# Minibinder interface notes: a C-type lectin domain from Bifurcata

## The target and its site

The target is a C-type lectin domain-containing protein from Bifurcata, a large group of squamate reptiles; the sequence here may be one domain of it. The C-type lectin fold is best known for recognizing carbohydrates. The binder is a 70-residue minibinder, a small helical protein. No binding has been measured here: every structure and every outcome on this page is computed.

Target sequence: MMGRVAYFSLCLFDILLFSTFPEAEASICARNWLQNQRNCSAYFDTKMTWHQAEIECQSYGRGAHLASILSEAEANLLAHHISSHQQIPNNVWIGLHDPRGNRRWRWSDESVYNFQAWNQSQPNISRRSKYCVELLLSTGFKKWKNALCRKPNTYICKYQL

Starting binder: MSEAARERLRALLRAHPDWVRNALAELDDEEGYSPEDLRNYVRFMKAILGLRGMPDEEFVRIFREVYAAL

Structure prediction before any mutation:
């Protein structure tokens, strides 16, 4: 009887030590967020201005912002995710914007702007008020167009584990 | 295309007048879209709405009819 009790106590000690390591909890995306390696993304079928959507993404915590798109593979994955969740057809806000109005595009999550997926003849720089960037329904959400930041769009958020 | 599908689309559009206005603004934006982009815009809308069997011209006509009645 003592040997079985002692063995059981050692197992409980090991379980408690394992459960106090927060790194295991941080390796998994929040419920209902799409995981791609260490990236977690979620589509929201509610219309907001670009700035409202950015604030809403940040409200989920974990360093979430409007999604950056940093490769063609990520673009394809996010496009499929949006297509499978959108109920009312609409263009979708992403985190790309020109906050100074000087044709220097920036991701709101501060990722490096190297990957580009502008639609044909985009961005339209002849109009100075189109400082925010949307994914185009007409391209299956794979290509970008600049638009007025006050335009109501649905949006996609992203954070990194 | 069935009359039930057409009436379901009309009811949906009447319930979302801002979306109808925005969608028609996109369809009429010849500077922002190529002709192929506009065809694909319609086809992707129909796919999301479960209306792939409706001809494109009929789908757009219903949008414009509802918009004119707003």
């Amino acid at each position: 009887m003592m040997g079985r009790v002692a063995y059981f106590s050692l197992c409980l000690f090991d379980i408690l030590l394992f459960s106090t390591f927060p790194e295991a909890e941080a390796s998994i995306c929040a419920r209902n967020w799409l995981q791609n390696q260490r990236n977690c993304s979620a589509y929201f079928d509610t219309k907001m201005t670009w700035h409202q959507a950015e604030i809403e993404c940040q409200s989920y915590g974990r360093g979430a912002h409007l999604a950056s798109i940093l490769s063609e593979a990520e673009a394809n994955l996010l496009a499929h995710h949006i297509s499978s969740h959108q109920q009312i057809p609409n263009n979708v806000w992403i985190g790309l914007h020109d906050p100074r109005g000087n044709r220097r595009w920036r991701w709101s999550d501060e990722s490096v702007y190297n990957f580009q997926a502008w639609n044909q003849s985009q961005p339209n720089i002849s109009r100075r008020s189109k400082y925010c960037v949307e994914l185009l329904l007409s391209t299956g959400f794979k290509k970008w167009k600049n638009a007025l930041c006050r335009k109501p769009n649905t949006y996609i958020c992203k954070y990194q584990l | 295309m069935s009359e039930a599908a057409r009436e379901r689309l009309r009811a949906l559009l009447r319930a979302h007048p801002d979306w109808v206005r925005n969608a028609l603004a996109e369809l009429d934006d010849e500077e922002g879209y190529s002709p192929e982009d506009l065809r694909n815009y319609v086809r992707f809308m129909k796919a999301i709405l479960g209306l792939r069997g409706m001809p494109d011209e009929e789908f757009v006509r219903i949008f414009r009819e509802v918009y004119a009645a707003l």

The site is mostly loops. One part, Q86 to N91, offers I88 and P89 as greasy surface among polar neighbors. Another, L136 to G140, mixes leucines with exposed backbone. Around them sit charged residues: K47, R127, K145 and K151 are positive, E134 negative. The binder meets this surface mainly with helix 2, helix 3 and the loop between them. Each design below changes the current lead, which at first is the starting binder.

## The I88 and P89 patch

The first swap is L49I. L49 sits on helix 3 of the binder and rests against the target's P89. Tagged L49I; the binder is now predicted to bind the target more readily, and L49I becomes the current lead. I49 still touches P89, so the contacts don't explain the gain. Leucine and isoleucine are equally greasy and equal in size, which leaves side-chain shape as a possible reason.

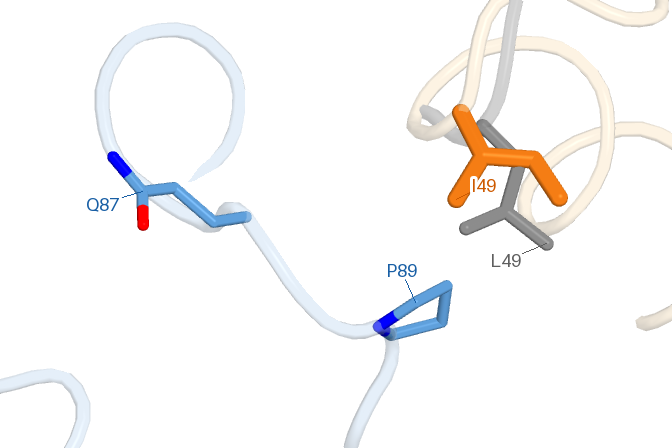
Close-up of L49I, with the old side chain in gray, the new one in orange and target residues Q87 and P89 in blue. Dashes in these pictures mark polar contacts in a single prediction; the text goes by what most predictions agree on, which may be fewer bonds.

Next is W19Y, on helix 2. W19 lays its broad aromatic ring against I88 and P89 of the target. With W19Y, the binder appears, in the model, to bind the target much less tightly, so the lead stays as it was. The prediction doesn't settle on a trustworthy placement, and no contacts can be read for Y19. Tyrosine is also aromatic but smaller and more polar, so it probably covers this greasy patch less well.

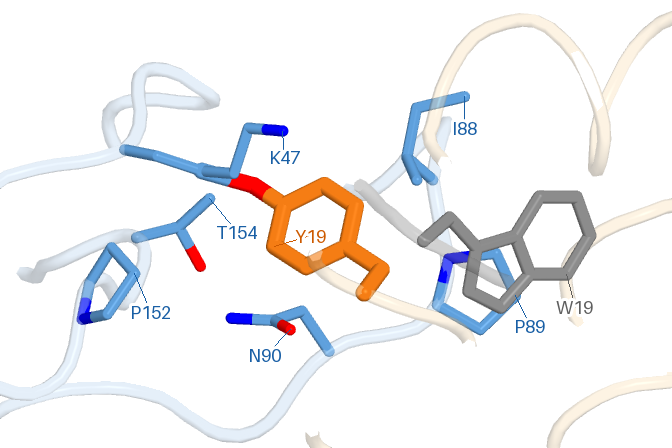
Close-up of W19Y near target residues I88, P89, N90 and P152.

## The L137 and S138 stretch, and R127

Y41I changes the middle of helix 3, where Y41 packs against the target's L137 and S138. Computed for Y41I: much weaker binding to the target. The lead is unchanged. I41 still meets S138 but no longer reaches L137, and that lost greasy contact is a likely part of the cost.

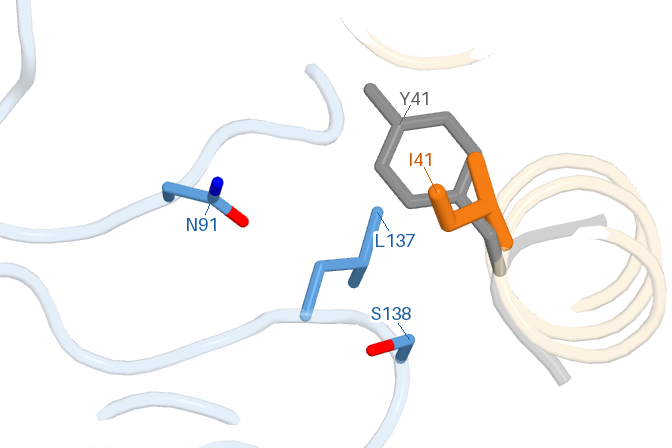
Close-up of Y41I near target residues N91, L137 and S138.

Y41L tries a different aliphatic side chain at the same place, again replacing the tyrosine that covers L137 and S138. With Y41L, the binder is expected to bind about as tightly as the lead, which is kept. L41 holds both contacts, which may be why it is tolerated where isoleucine isn't. The surroundings shift too: binder E26 gains an H-bond to the target's N91 while Y33 loses its own, and I48 picks up L137 while N40 lets go of S138.

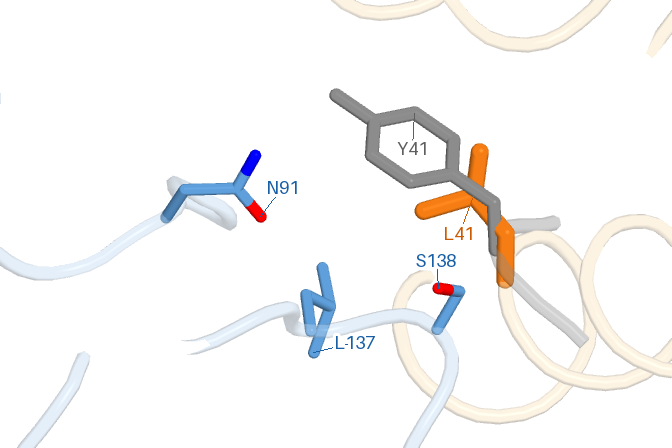
Close-up of Y41L near target residues N91, L137 and S138.

E31Q moves to the loop between helices 2 and 3. There E31 forms a salt bridge with the target's R127. Variant E31Q on the binder; predicted affinity is far lower than that of the current lead, which stays. The model gives no reliable pose for Q31. Glutamine is close to glutamate in size but has no charge, so losing the attraction to R127 is the likely problem.

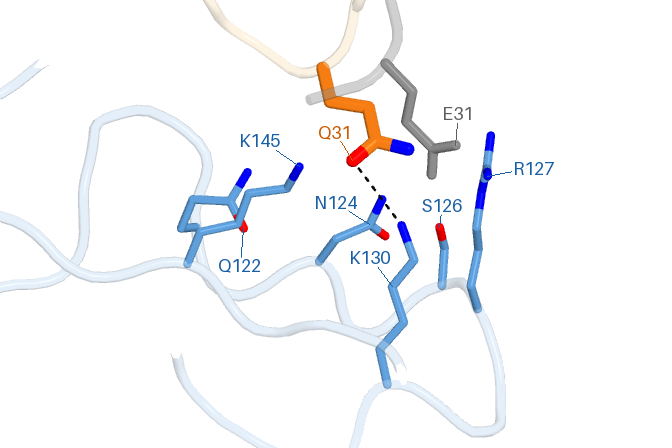
Close-up of E31Q near target residues Q122, N124, R127 and K145.

F44N returns to helix 3. F44 spreads its ring over four target residues, L137, S138, T139 and G140. F44N is predicted to be favorable for binding, and it joins L49I in the current lead. N44 touches less surface, keeping only L137 as a packing partner, but its side chain now forms H-bonds to the backbone of L137 and S138. A small polar side chain probably suits this exposed backbone better than a large greasy ring.

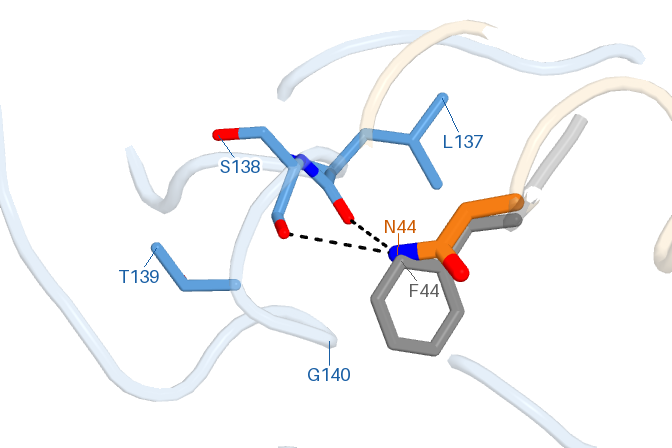
Close-up of F44N near target residues L137, S138, T139 and G140.

## Helix 3 and the loop before it

I48M alters a helix 3 residue that packs against Q86, Q87 and P89 of the target. Tagged I48M; the binder is now predicted to bind the target about as before, and the lead is kept. M48 gives up Q87 but holds Q86 and P89. Both side chains are greasy and similar in bulk, which may be enough here.

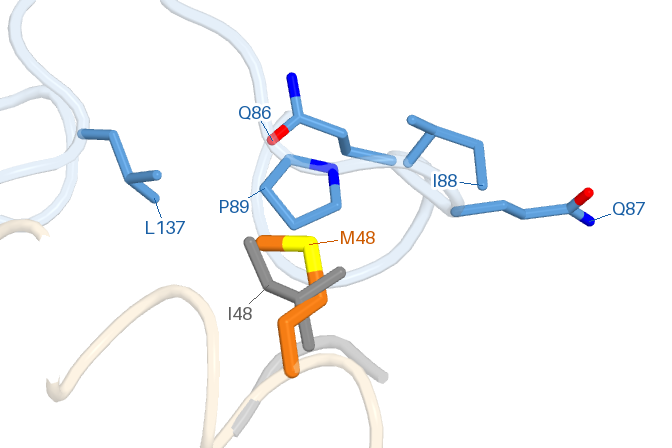
Close-up of I48M near target residues Q86, Q87, P89 and L137.

Y33D sits in the loop just before helix 3. Y33 does several jobs at once: it H-bonds to the target's N91 and packs on L136 and K145. With Y33D, the binder appears, by prediction, to bind the target much less tightly. The lead doesn't change. D33 does form a salt bridge with K145, but the contacts with N91 and L136 are gone. One new charge pair probably doesn't make up for the lost aromatic surface.

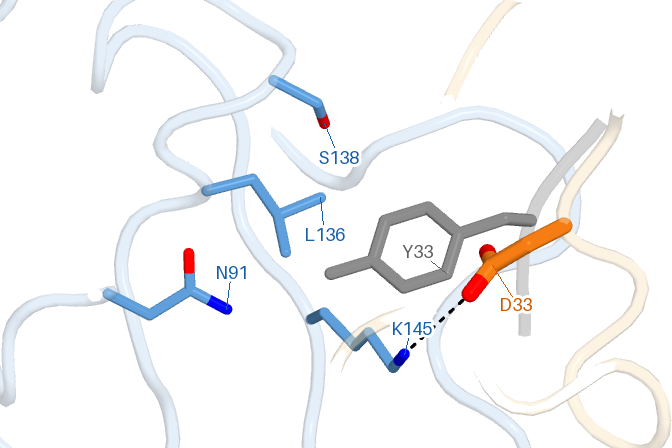
Close-up of Y33D near target residues N91, L136, S138 and K145.

N40Q lengthens a helix 3 side chain that packs on the target's S138. Computed for N40Q: essentially unaltered binding to the target, so the lead stays. Q40 keeps the S138 contact. Asparagine and glutamine carry the same amide group, and the extra length seems to matter little at this spot.

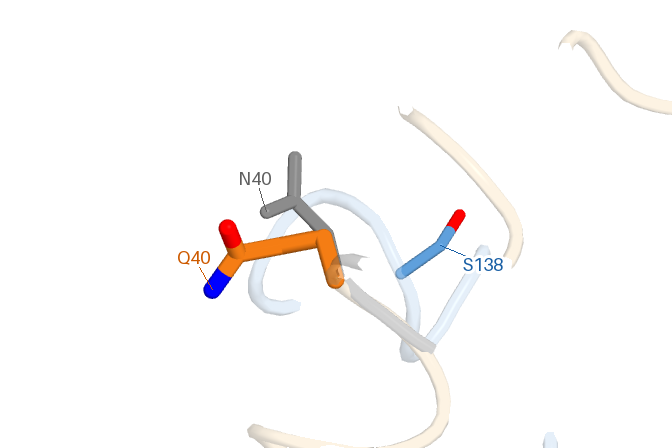
Close-up of N40Q near target residue S138.

## Around I88, N119 and N90

L12V trims a side chain on helix 1, the helix that contributes least to the interface. L12 packs on the target's I88. With L12V, the binder is expected to bind about as tightly as before, and the lead is kept. The shorter V12 only grazes I88. Since thinning this contact costs so little in the prediction, L12 is probably a minor contributor.

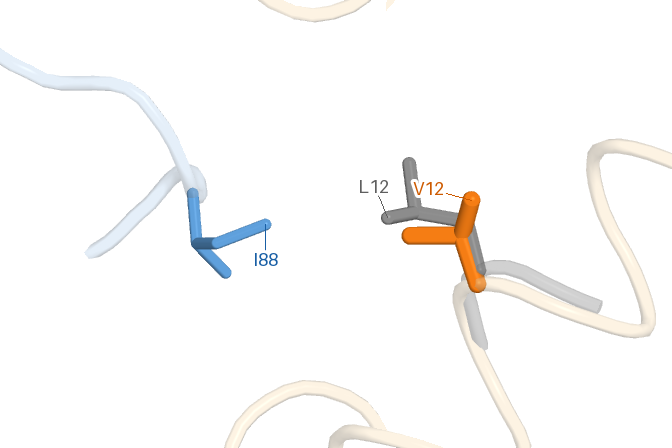
Close-up of L12V near target residue I88.

D37R replaces an acid near the start of helix 3 that H-bonds to the target's N119. Variant D37R on the binder; predicted affinity is far lower than that of the current lead, which remains in place. No dependable pose comes back for R37. The swap reverses the charge and adds a good deal of bulk, and either could upset the spot that D37 fills.

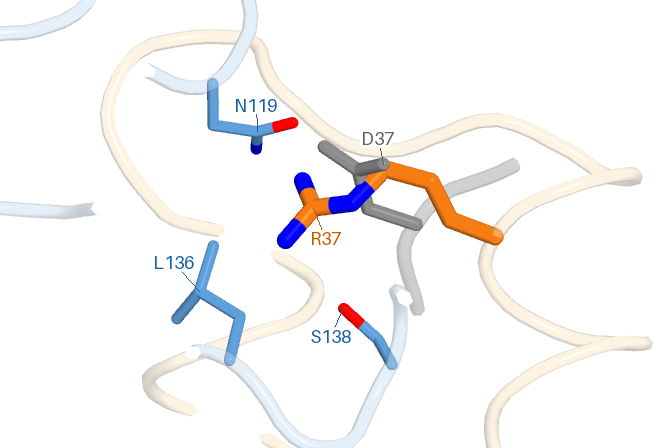
Close-up of D37R near target residues N119, L136 and S138.

N22E is on helix 2, where the side chain of N22 H-bonds both to N90 and to the backbone of P152 on the target. N22E is predicted to be strongly unfavorable for binding, so the lead stands. E22 finds no lasting partner on the target, and E26, one turn further along the binder, loses its salt bridge with K145. A larger, negatively charged side chain probably can't stand in for the compact neutral amide.

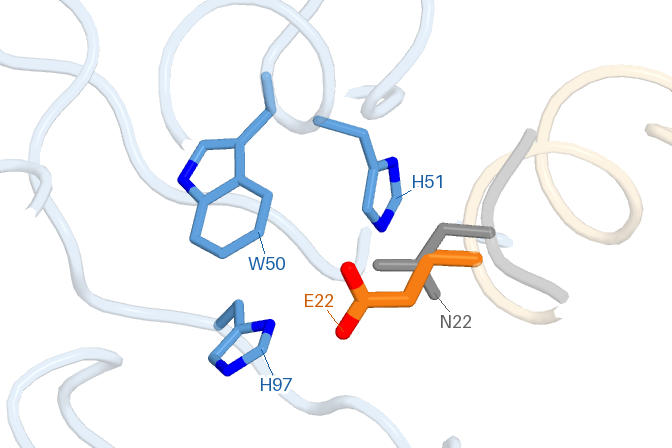
Close-up of N22E, with the old binder laid onto the new pose, near target residues W50, H51 and H97.

## L137, S138, P89 and R127 revisited

Y41N puts a small polar residue where Y41 packs on the target's L137 and S138. Tagged Y41N; the binder is now predicted to bind the target much less readily, and the lead is unchanged. N41 packs on S138 and H-bonds to its backbone but misses L137. Elsewhere, M45 reaches L137 and D18 pairs with K47, while E26 loses K145. As with Y41I, residue 41 has lost its own hold on L137, which probably hurts.

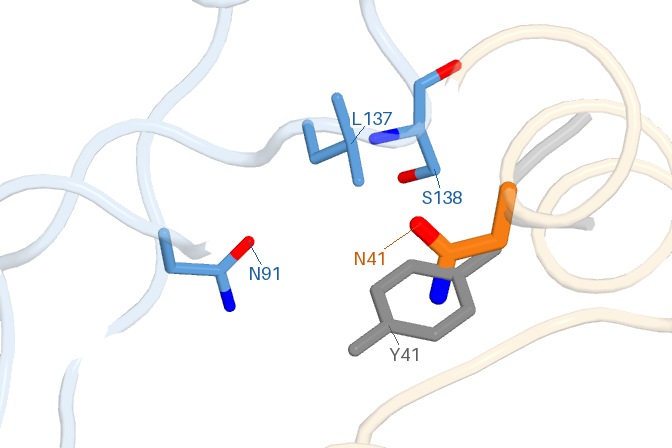
Close-up of Y41N near target residues N91, L137 and S138.

N44D tests the asparagine that entered with F44N, whose side chain H-bonds to the backbone of L137 and S138. With N44D, the binder appears, in the model, to bind the target much less tightly; the lead keeps N44. D44 still packs on L137, but both H-bonds are gone, and nearby I48 trades Q86 for L137. The two side chains are nearly the same size, so the added negative charge is the likely culprit.

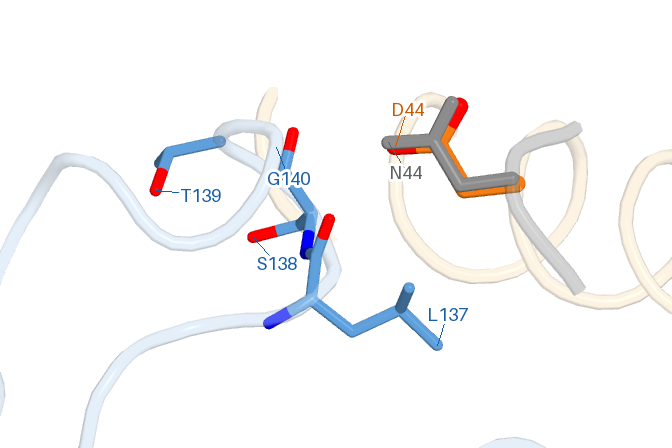
Close-up of N44D near target residues L137, S138, T139 and G140.

I49M revisits the position changed by L49I, where I49 rests on the target's P89. Computed for I49M: weaker binding to the target. The lead keeps I49. M49 still touches P89, so that contact alone doesn't account for the drop. Nearby, W19 gains K47 and N22 loses its H-bond to the backbone of P152, which may contribute.

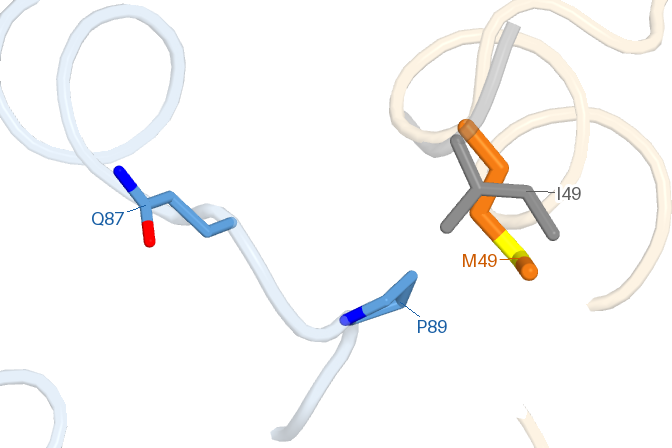
Close-up of I49M near target residues Q87 and P89.

E31M replaces the loop acid that pairs with the target's R127, this time with a greasy side chain. With E31M, the binder is expected to bind less tightly, and the lead stays. M31 holds no steady contact with the target. Like E31Q, it removes the charge that pairs with R127. Why glutamine is predicted to cost more than methionine isn't clear from the contacts.

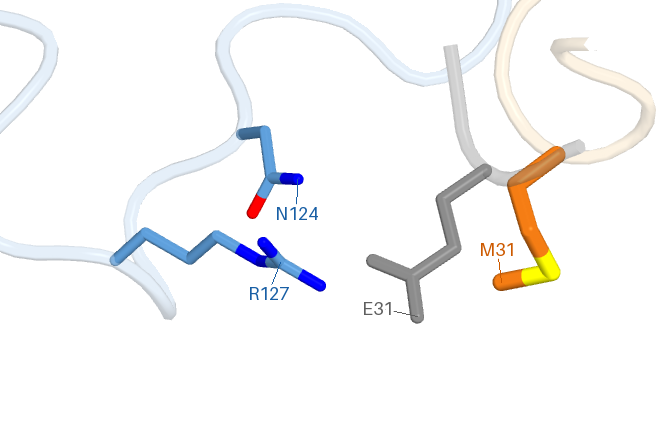
Close-up of E31M near target residues N124 and R127.

I48Y places a large aromatic on helix 3, where I48 packs on Q86, Q87 and P89 of the target. Variant I48Y on the binder; predicted affinity is decreased relative to the current lead, which is kept. Y48 still meets P89 and adds L137 but leaves both glutamines. The bulkier ring probably fits this spot less well than isoleucine or methionine.

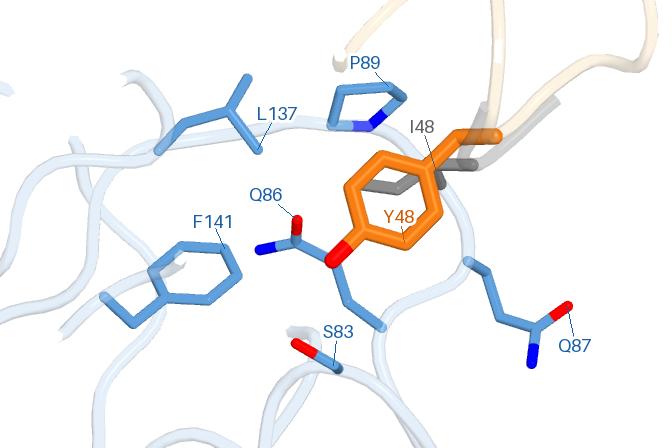
Close-up of I48Y near target residues Q86, Q87, P89 and L137.

## The final design

The best design is the starting binder with L49I+F44N. It is predicted to bind far better than the start, and its modelled interface is confident.

Final binder: MSEAARERLRALLRAHPDWVRNALAELDDEEGYSPEDLRNYVRNMKAIIGLRGMPDEEFVRIFREVYAAL

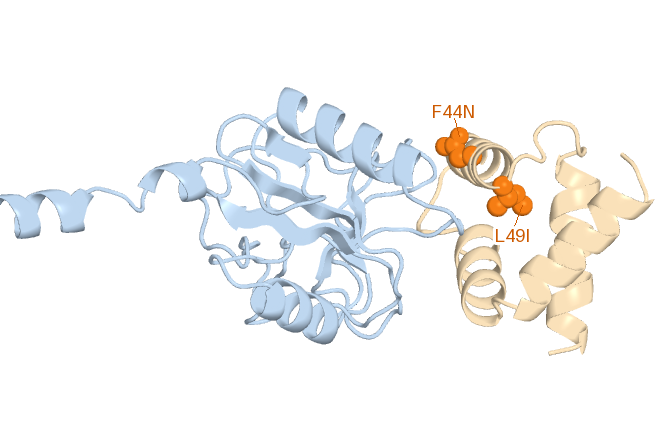
The whole final complex, with the target in pale blue, the binder in pale orange and the side chains that differ from the start as orange spheres.

## What this target wants from a binder

The predictions favor a greasy face on the binder against I88 and P89. W19 is its anchor, and even tyrosine is a poor substitute. Position 49 does best with isoleucine, although leucine and methionine touch P89 too, so the contact alone doesn't guarantee the result. Position 48 accepts isoleucine or methionine but not tyrosine. L12 has room to vary, at least as far as valine.

Against L137 and S138, position 41 wants a side chain that covers both: tyrosine or leucine, not isoleucine or asparagine. Position 44 wants a neutral amide that can H-bond to the backbone; phenylalanine is predicted to be weaker there, and aspartate much weaker. Position 40 takes either asparagine or glutamine.

The polar positions are particular. E31 should keep its negative charge facing R127, N22 its neutral amide near N90 and P152, and D37 its acid near N119, though only one replacement was tried at each of the last two. Y33 should stay aromatic, since a salt bridge with K145 doesn't replace what it does. E26 and D29 also pair with the target's lysines in the final model, but neither was varied, so their importance remains open.

What to avoid, then, is adding or removing charge at these fitted polar spots, and shrinking the aromatics that cover greasy surface.